Minibinder design against a bacterial nucleotidyltransferase domain-containing protein

Target sequence: MFGLKEEDIEAIQQIFSKNEKIEEVILYGSRAKGNYKTSSDIDLTIVTDELTLQELQKIEGEIDDLLLPYQLDLSIFKQISNPDLIDHIKRVGVPFYRKDKISY

Starting binder sequence: QKEIKLSESDLDRIAWYLEYAKERYGDFLPGITAENFKEFVRKNGVRELLRQLELAIKKKGSKAALKIYKYIIKKAKQ

Modelled complex:
């Protein structure tokens, strides 16, 4: 999925699940569009209200420890100011992680 | 004195990363390829691998070698 091993997807998702402030993580860019190459970046943006820089750095460090054969680009969605990038994410972005959704 | 052990899955991860990193950043570990990696470690040991990674870090400033080095050190603590 997305050109990634299922075990790597699950490991990254598990890292995100450790922080209750993360509502959603959206995958965008070439991997979301399906025109990626082996060396293509993994472009992820975090939907959150209150994630601190220290918390973001901890998440990045935990992902780094997985020794992934990908370059990860991790951002916070509400901090993106480039309107072309915002539009791209809205058009092609797909859910990579969502905080638990419980249907009653 | 202490022996550093890497599981088969650890070795697979490093080999896969090595292939990726050489394609993207160049040949930071001459003579050590994804194809020969497990044989290199079996024959020479993890300590010799760490020495080669240290050389790549010192001589080339290789961030890829540093990532592999940190991965191995973290696994040794587990």
């Amino acid at each position: 999925m997305f050109g990634l091993k299922e075990e790597d997807i699950e490991a990254i998702q598990q890292i995100f699940s450790k922080n209750e402030k993360i509502e959603e993580v959206i995958l965008y860019g070439s991997r979301a569009k399906g025109n990626y190459k082996t060396s293509s970046d993994i472009d992820l943006t975090i939907v959150t209200d209150e994630l601190t820089l220290q918390e973001l750095q901890k998440i990045e460090g935990e992902i780094d420890d997985l020794l992934l054969p990908y370059q990860l680009d991790l951002s916070i969605f509400k901090q993106i100011s480039n309107p072309d990038l915002i539009d791209h994410i809205k058009r092609v972005g797909v859910p990579f992680y969502r905080k638990d959704k419980i249907s009653y | 004195q202490k022996e550093i052990k890497l599981s088969e899955s650890d070795l697979d991860r490093i080999a896969w990363y090595l292939e990726y990193a050489k394609e993207r950043y160049g040949d930071f570990l001459p003579g050590i390829t994804a194809e020969n990696f497990k044989e290199f470690v079996r024959k020479n040991g993890v300590r010799e691998l760490l020495r080669q990674l240290e050389l790549a870090i010192k001589k080339k400033g290789s961030k890829a070698a540093l990532k592999i080095y940190k991965y191995i050190i973290k696994k040794a603590k587990q």

All structures and effects on binding described here are computational predictions, and none was measured.

1. The first variant changed Y to I at position 20, in binder helix 1. Y20 had no reliable contacts, since the starting design could not be placed on the target with confidence. The modelled interface improved, and this variant became the parent sequence. I20 packed against target loop residues T38, S39, P69 and Y70, suggesting that a compact hydrophobic side chain fitted between these loops better than an aromatic ring.

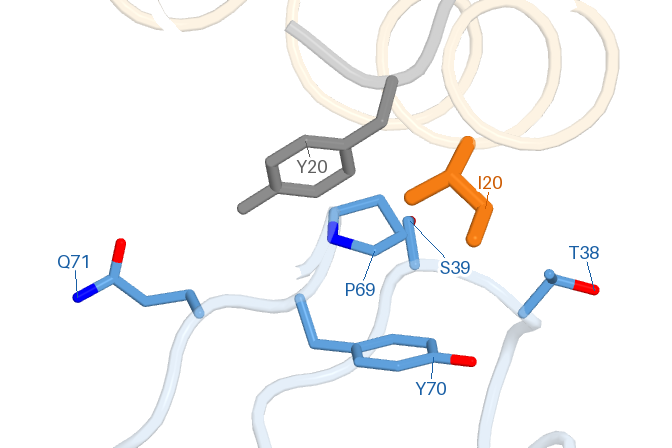
Y to I at binder position 20, with the old side chain in gray, the new one in orange and target residues T38, S39, P69, Y70 and Q71 in blue. The close-ups each come from a single predicted structure, whose polar contacts are dashed; the description keeps to bonds found in a majority of the models.

2. The mutation I to V at position 20 shortened the side chain lying against target T38, S39, P69 and Y70. Predicted affinity was essentially unchanged, and the parent kept I20. Valine reached the same residues, so the extra methyl group of isoleucine appeared dispensable here.

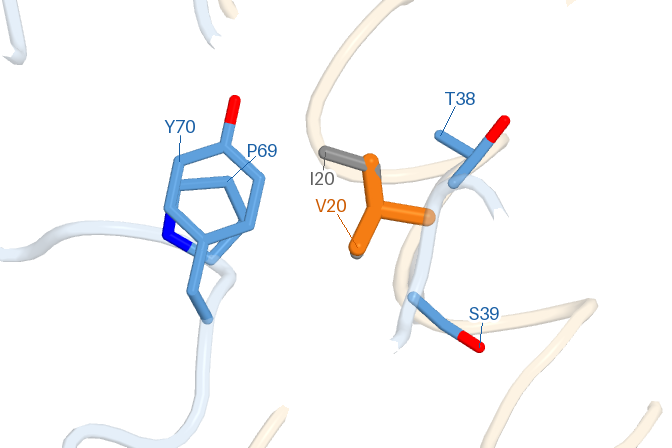
I to V at position 20, beside target T38, S39, P69 and Y70.

3. Next came E to H at position 23 in helix 1. E23 had packed against target K37 and S39 and hydrogen-bonded to S39 and to the backbone of T38 and S39. The variant underperformed in silico and was dropped. It had no dependable binding mode, perhaps because an imidazole could not reproduce the carboxylate's hydrogen bonds to this loop.

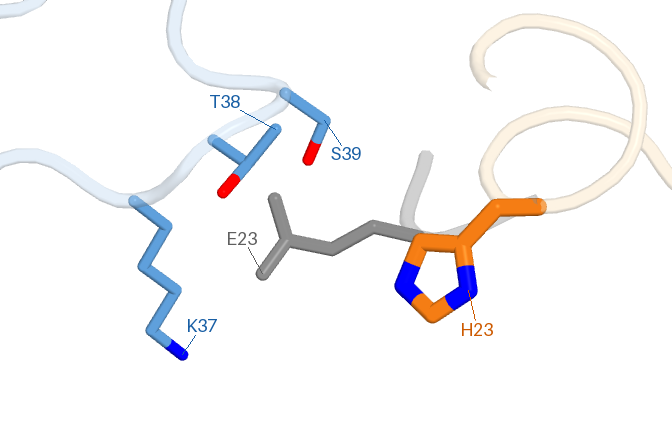
E to H at position 23, with target K37, T38 and S39.

4. This variant carried Y to H at position 17 in helix 1, where the tyrosine had hydrogen-bonded to the backbone of target L67 and rested on L67 and P69. Predicted affinity rose sharply, and the mutation was carried forward. H17 kept the hydrogen bond and packed on target L68 and P69, while binder W16 gained contact with P69. The shorter ring may have let the helix sit closer to the loop.

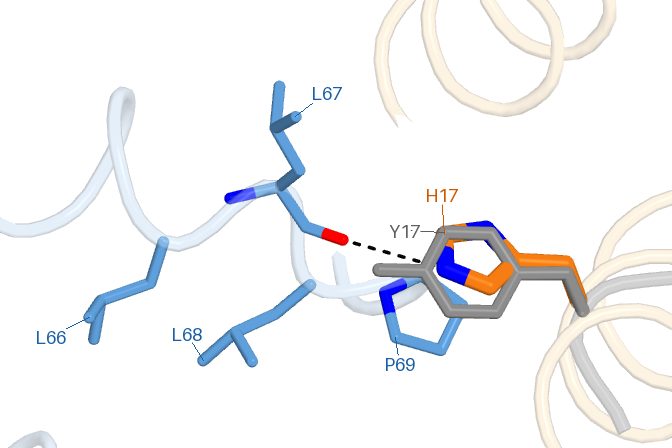
Y to H at position 17, with target L66, L67, L68 and P69.

5. Mutations R to N at position 13 and H to Q at position 17 were made together in helix 1. R13 had formed salt bridges with target E7 and D8, and H17 had bonded to the L67 backbone and touched L68 and P69. The modelled interface deteriorated severely, and neither mutation was kept. The binder could no longer be docked reliably. Losing the positive charge was a plausible cause, but this variant could not separate the mutations.

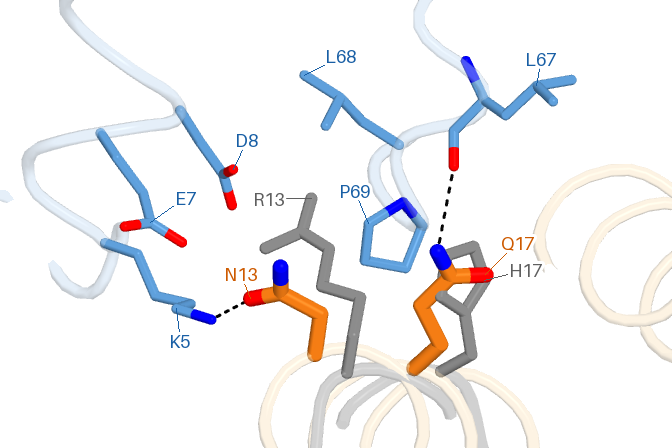
R to N at position 13 and H to Q at position 17, with target K5, E7, D8, L67, L68 and P69.

6. The mutation R to H at position 24 replaced a helix 1 residue that formed a salt bridge with target D41, hydrogen-bonded to the S39 backbone and packed on S39 and Q71. It was predicted to impair binding greatly, and the parent was retained. No convincing placement remained, possibly because this sequence relied on a salt bridge that a shorter, mostly neutral histidine could not supply.

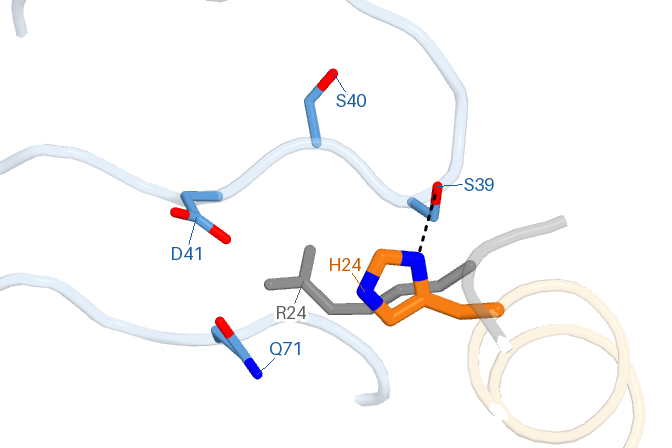
R to H at position 24, with target S39, S40, D41 and Q71.

7. This variant combined H to Q at position 17 with I to V at position 20. H17 had bonded to the target L67 backbone and touched L68 and P69, while I20 had contacted T38, S39, P69 and Y70. Predicted affinity fell, and the pair was discarded. Q17 kept the hydrogen bond but lost L68, and V20 lost Y70. Valine alone had been neutral in an earlier parent, so glutamine or the combination was probably responsible. The surviving binding mode also hinted that removing R13 had contributed to the collapse in variant 5.

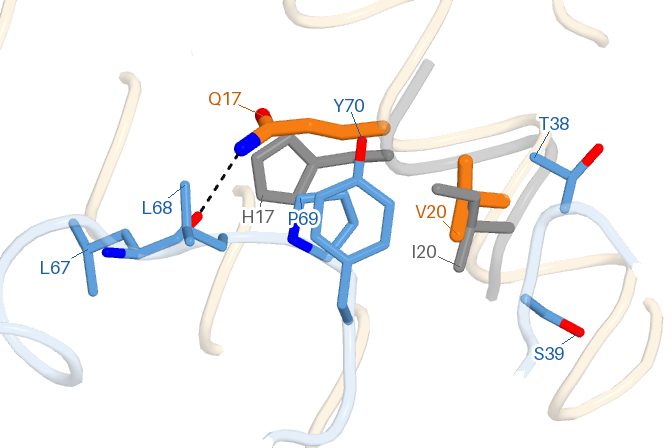
H to Q at position 17 and I to V at position 20, with target T38, S39, L67, L68, P69 and Y70.

8. Helix 1 received I to V at position 14 and W to L at position 16. I14 had made no consistent target contact, whereas W16 had packed on target K5, T38, P69 and Y70 and hydrogen-bonded to Y70. The variant outperformed the parent sequence in silico and replaced it. V14 stayed out of the interface, and L16 touched only P69. Binder R13 gained contact with P69, but H17 lost L68 and E23 lost its bond to the T38 backbone. This sparser interface did not explain the gain, and neither mutation could be credited alone.

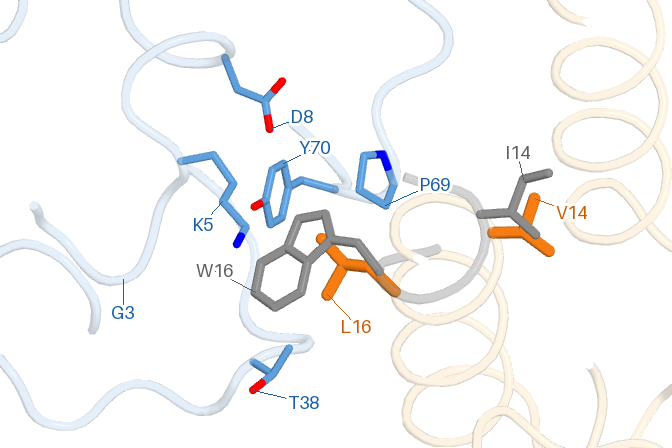
I to V at position 14 and W to L at position 16, with target K5, D8, T38, P69 and Y70.

9. The mutation I to M at position 20 put a longer, flexible side chain where isoleucine had met target T38, S39, P69 and Y70. Predicted affinity decreased steeply, so I20 stayed. M20 lost S39, although binder H17 regained target L68 and binder K67 bonded to the target Y70 backbone. The site seemed to prefer the branching near the backbone that isoleucine and valine share.

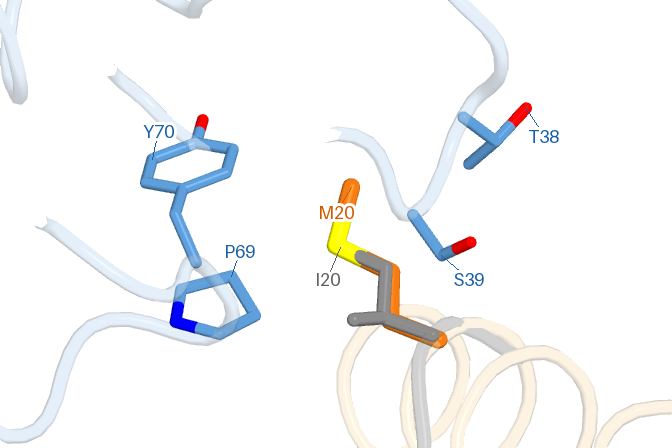
M in place of I at position 20, with target T38, S39, P69 and Y70.

10. In binder helix 4, the mutation Y to D at position 71 replaced a residue that had only grazed target L67. The modelled interface deteriorated, and the variant was set aside. D71 packed on L67, and binder E19 reached target T38. Placing a charge against a hydrophobic leucine may have cost more than these contacts returned.

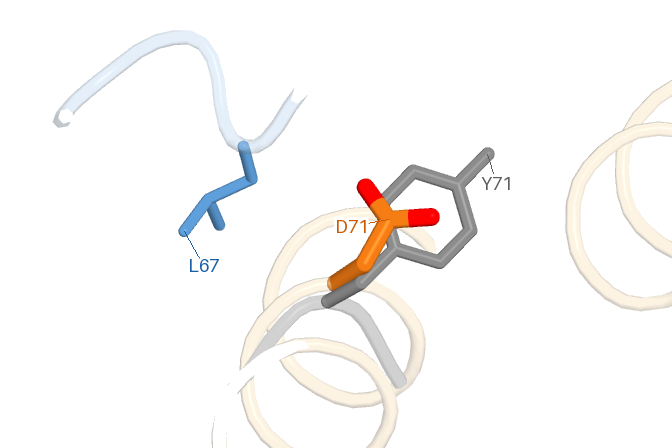
Y to D at position 71, next to target L67.

11. The mutation H to Y at position 17 restored the starting residue. H17 had been bonding to the target L67 backbone and packing on P69. This variant underperformed by a wide margin in silico, and histidine was retained. Y17 kept those interactions and added L68, so the contacts did not account for the loss. The result did agree with variant 4, suggesting that tyrosine was too long for a good fit.

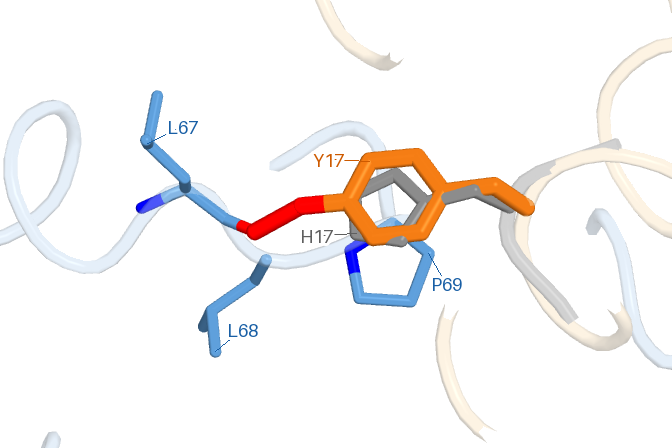
H to Y at position 17, with target L67, L68 and P69.

12. Next was I to P at position 20, again at the contact with target T38, S39, P69 and Y70. Predicted affinity fell drastically, and the parent stood. The complex had no trustworthy arrangement. Proline lacks a backbone NH and probably distorted helix 1 in the middle of its binding face.

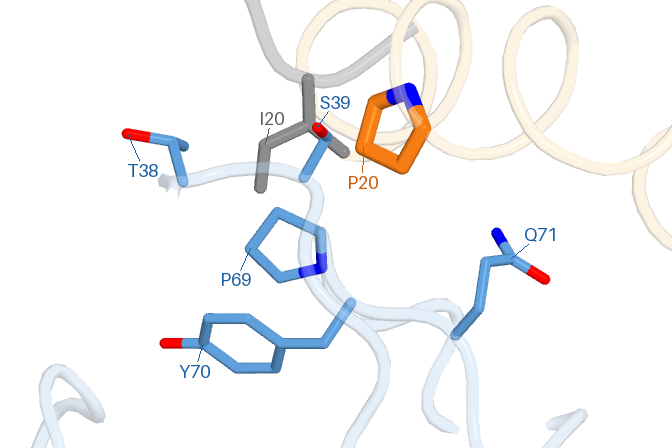
I to P at position 20, with target T38, S39, P69, Y70 and Q71.

13. This variant had E to L at position 23, where glutamate had packed on target S39 and hydrogen-bonded to it, including its backbone. The mutation was predicted to impair binding severely and was not kept. As with histidine here, the binder's placement became uncertain. Leucine cannot make side-chain hydrogen bonds, and this polar stretch of loop seemed to favor a carboxylate.

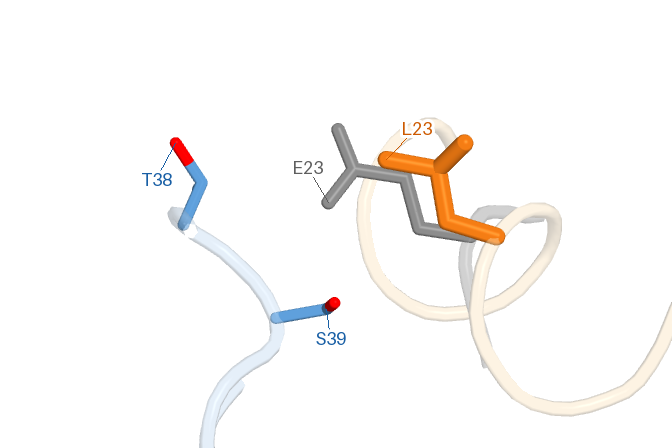
E to L at position 23, with the variant laid onto the earlier design's pose beside target T38 and S39.

14. The mutation L to V at position 16 shortened a side chain resting on target P69. The modelled interface deteriorated greatly, leaving L16 in the parent. No reliable binding mode emerged. Valine may have been too short to cover the proline ring, and it is also less favorable in helices than leucine.

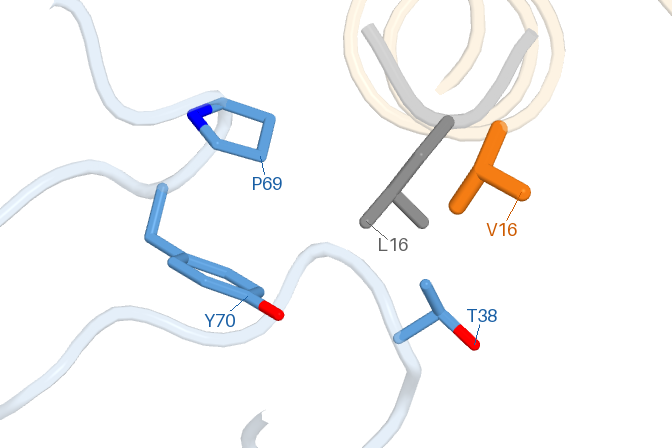
L to V at position 16, with the variant laid onto the earlier design's pose near target T38, P69 and Y70.

15. In helix 4, the mutation K to R at position 70 exchanged a lysine that had packed on target L67. Predicted affinity held about level, and the parent was unchanged. R70 kept that contact and formed a salt bridge with target D65. Binder Y71 and K74 also packed on L67, and binder K67 bonded to the target Y70 backbone. These additions brought no clear benefit, perhaps because exposed polar interactions compete with water.

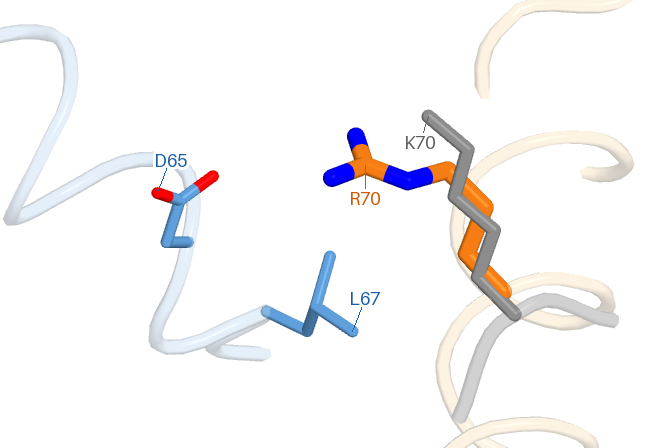
K to R at position 70, with target D65 and L67.

16. The mutation L to A at position 16 trimmed the side chain on target P69 to a methyl group. Predicted affinity decreased sharply, and the variant was dropped. A16 scarcely reached P69, although binder K67 gained contact with target L68. Because alanine suits helices well, insufficient reach was the likelier explanation for both this result and the valine one.

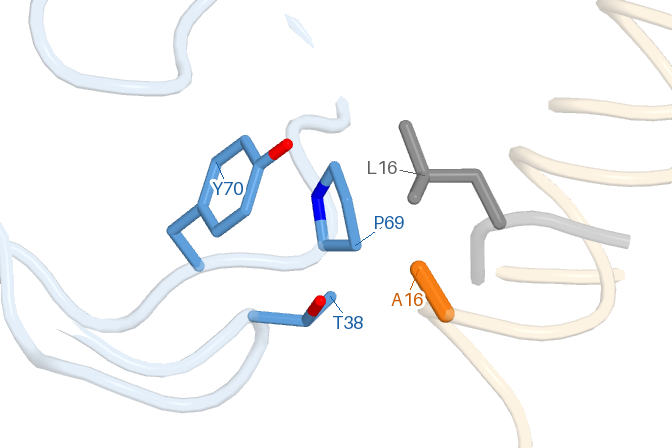
L to A at position 16, with target T38, P69 and Y70.

17. This variant introduced R to Y at position 13, where arginine had formed a salt bridge with target D8 and packed on P69. It underperformed in silico, so R13 remained. Y13 packed on target K5, D8 and P69 and hydrogen-bonded to D8. A neutral hydroxyl was apparently a poorer partner for the aspartate than a positive charge.

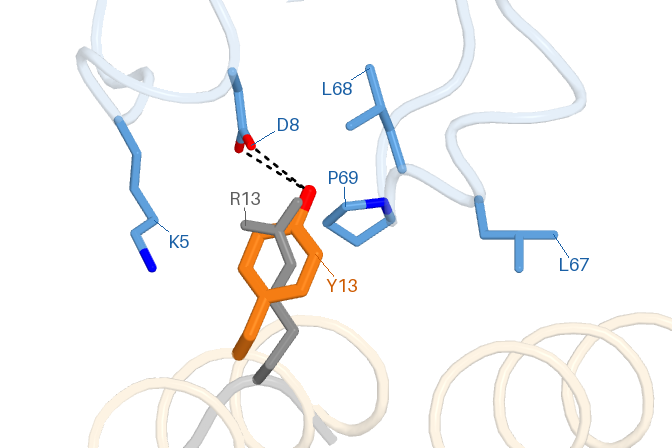
R to Y at position 13, with target K5, D8, L67, L68 and P69.

18. The mutation I to L at position 20 changed the shape, but not the size, of the side chain against target T38, S39, P69 and Y70. Predicted affinity fell, and isoleucine was kept. L20 lost S39, while binder K67 and Y71 gained packing on target L68 and L67, respectively. Methionine had also lost S39, which supported a preference for beta-branching here.

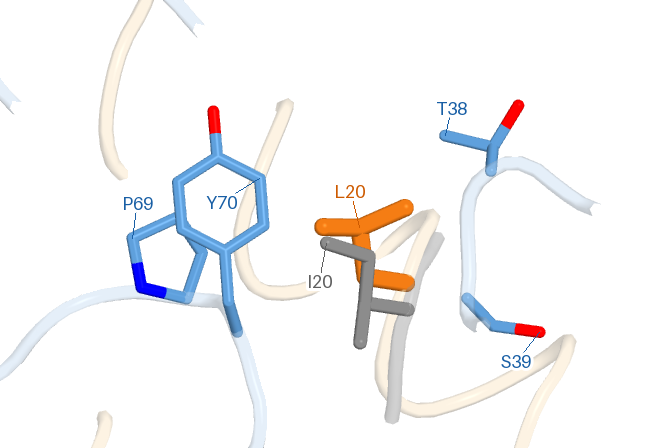
I to L at position 20, with target T38, S39, P69 and Y70.

19. The mutation R to H at position 24 was made again, now in the parent carrying V14 and L16. R24 had still paired with target D41, bonded to the S39 backbone and packed on S39 and Q71. The mutation was predicted to improve binding and was adopted. H24 kept all of these except the salt bridge. Binder Y71 settled on target L67, while E23 lost its bond to the S39 backbone. The contacts did not explain the reversal from variant 6, but the mutations at positions 14 and 16 may have repositioned the helix enough to accommodate histidine.

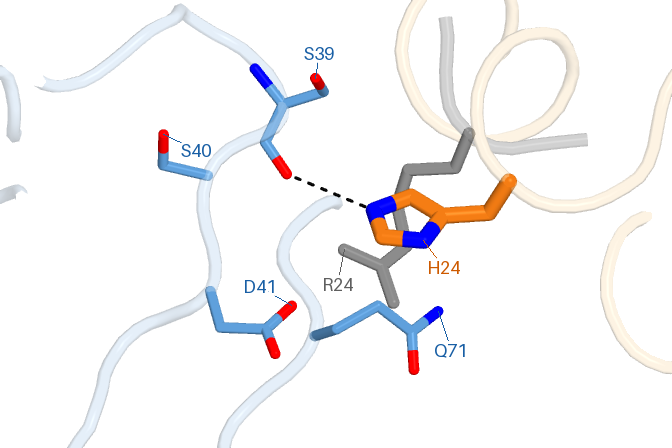
R to H at position 24, shown with target S39, S40, D41 and Q71.

Variant 19 was the best design overall, with a confidently modelled interface and a predicted affinity far above that of the start. It carried I to V at position 14, W to L at position 16, Y to H at position 17, Y to I at position 20 and R to H at position 24.

Final binder sequence: QKEIKLSESDLDRVALHLEIAKEHYGDFLPGITAENFKEFVRKNGVRELLRQLELAIKKKGSKAALKIYKYIIKKAKQ

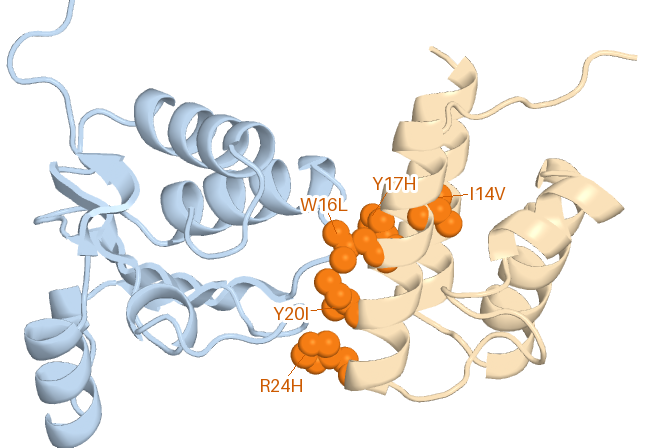
The final complex, with the target in pale blue, the binder in pale orange and the side chains that differ from the start as orange spheres.

The predictions favored a binder that laid helix 1 across the target loops containing T38 and S39 and running from L67 to Y70, with binder R13, L16, H17 and I20 gathered around target P69. Position 20 called for a beta-branched hydrophobic residue, isoleucine or possibly valine, that also reached S39. Position 16 suited leucine, long enough to cover P69. Position 17 favored histidine, bonded to the L67 backbone, and position 13 favored a positive charge facing D8.

Beside target S39, glutamate was preferred at position 23, although it only packed on S39 in the final model. Histidine at position 24 bonded to the S39 backbone but was favored over arginine only alongside V14 and L16. Binder Y25 hydrogen-bonded to target Q71, and K67, K70 and Y71 in helix 4 covered target L67.

The predictions argued against tyrosine, methionine, leucine or proline at position 20, valine or alanine at 16, tyrosine at 17, neutral residues at 13, histidine or leucine at 23, and aspartate at 71. Overall, they favored side chains that fitted these loops over those that simply added contacts.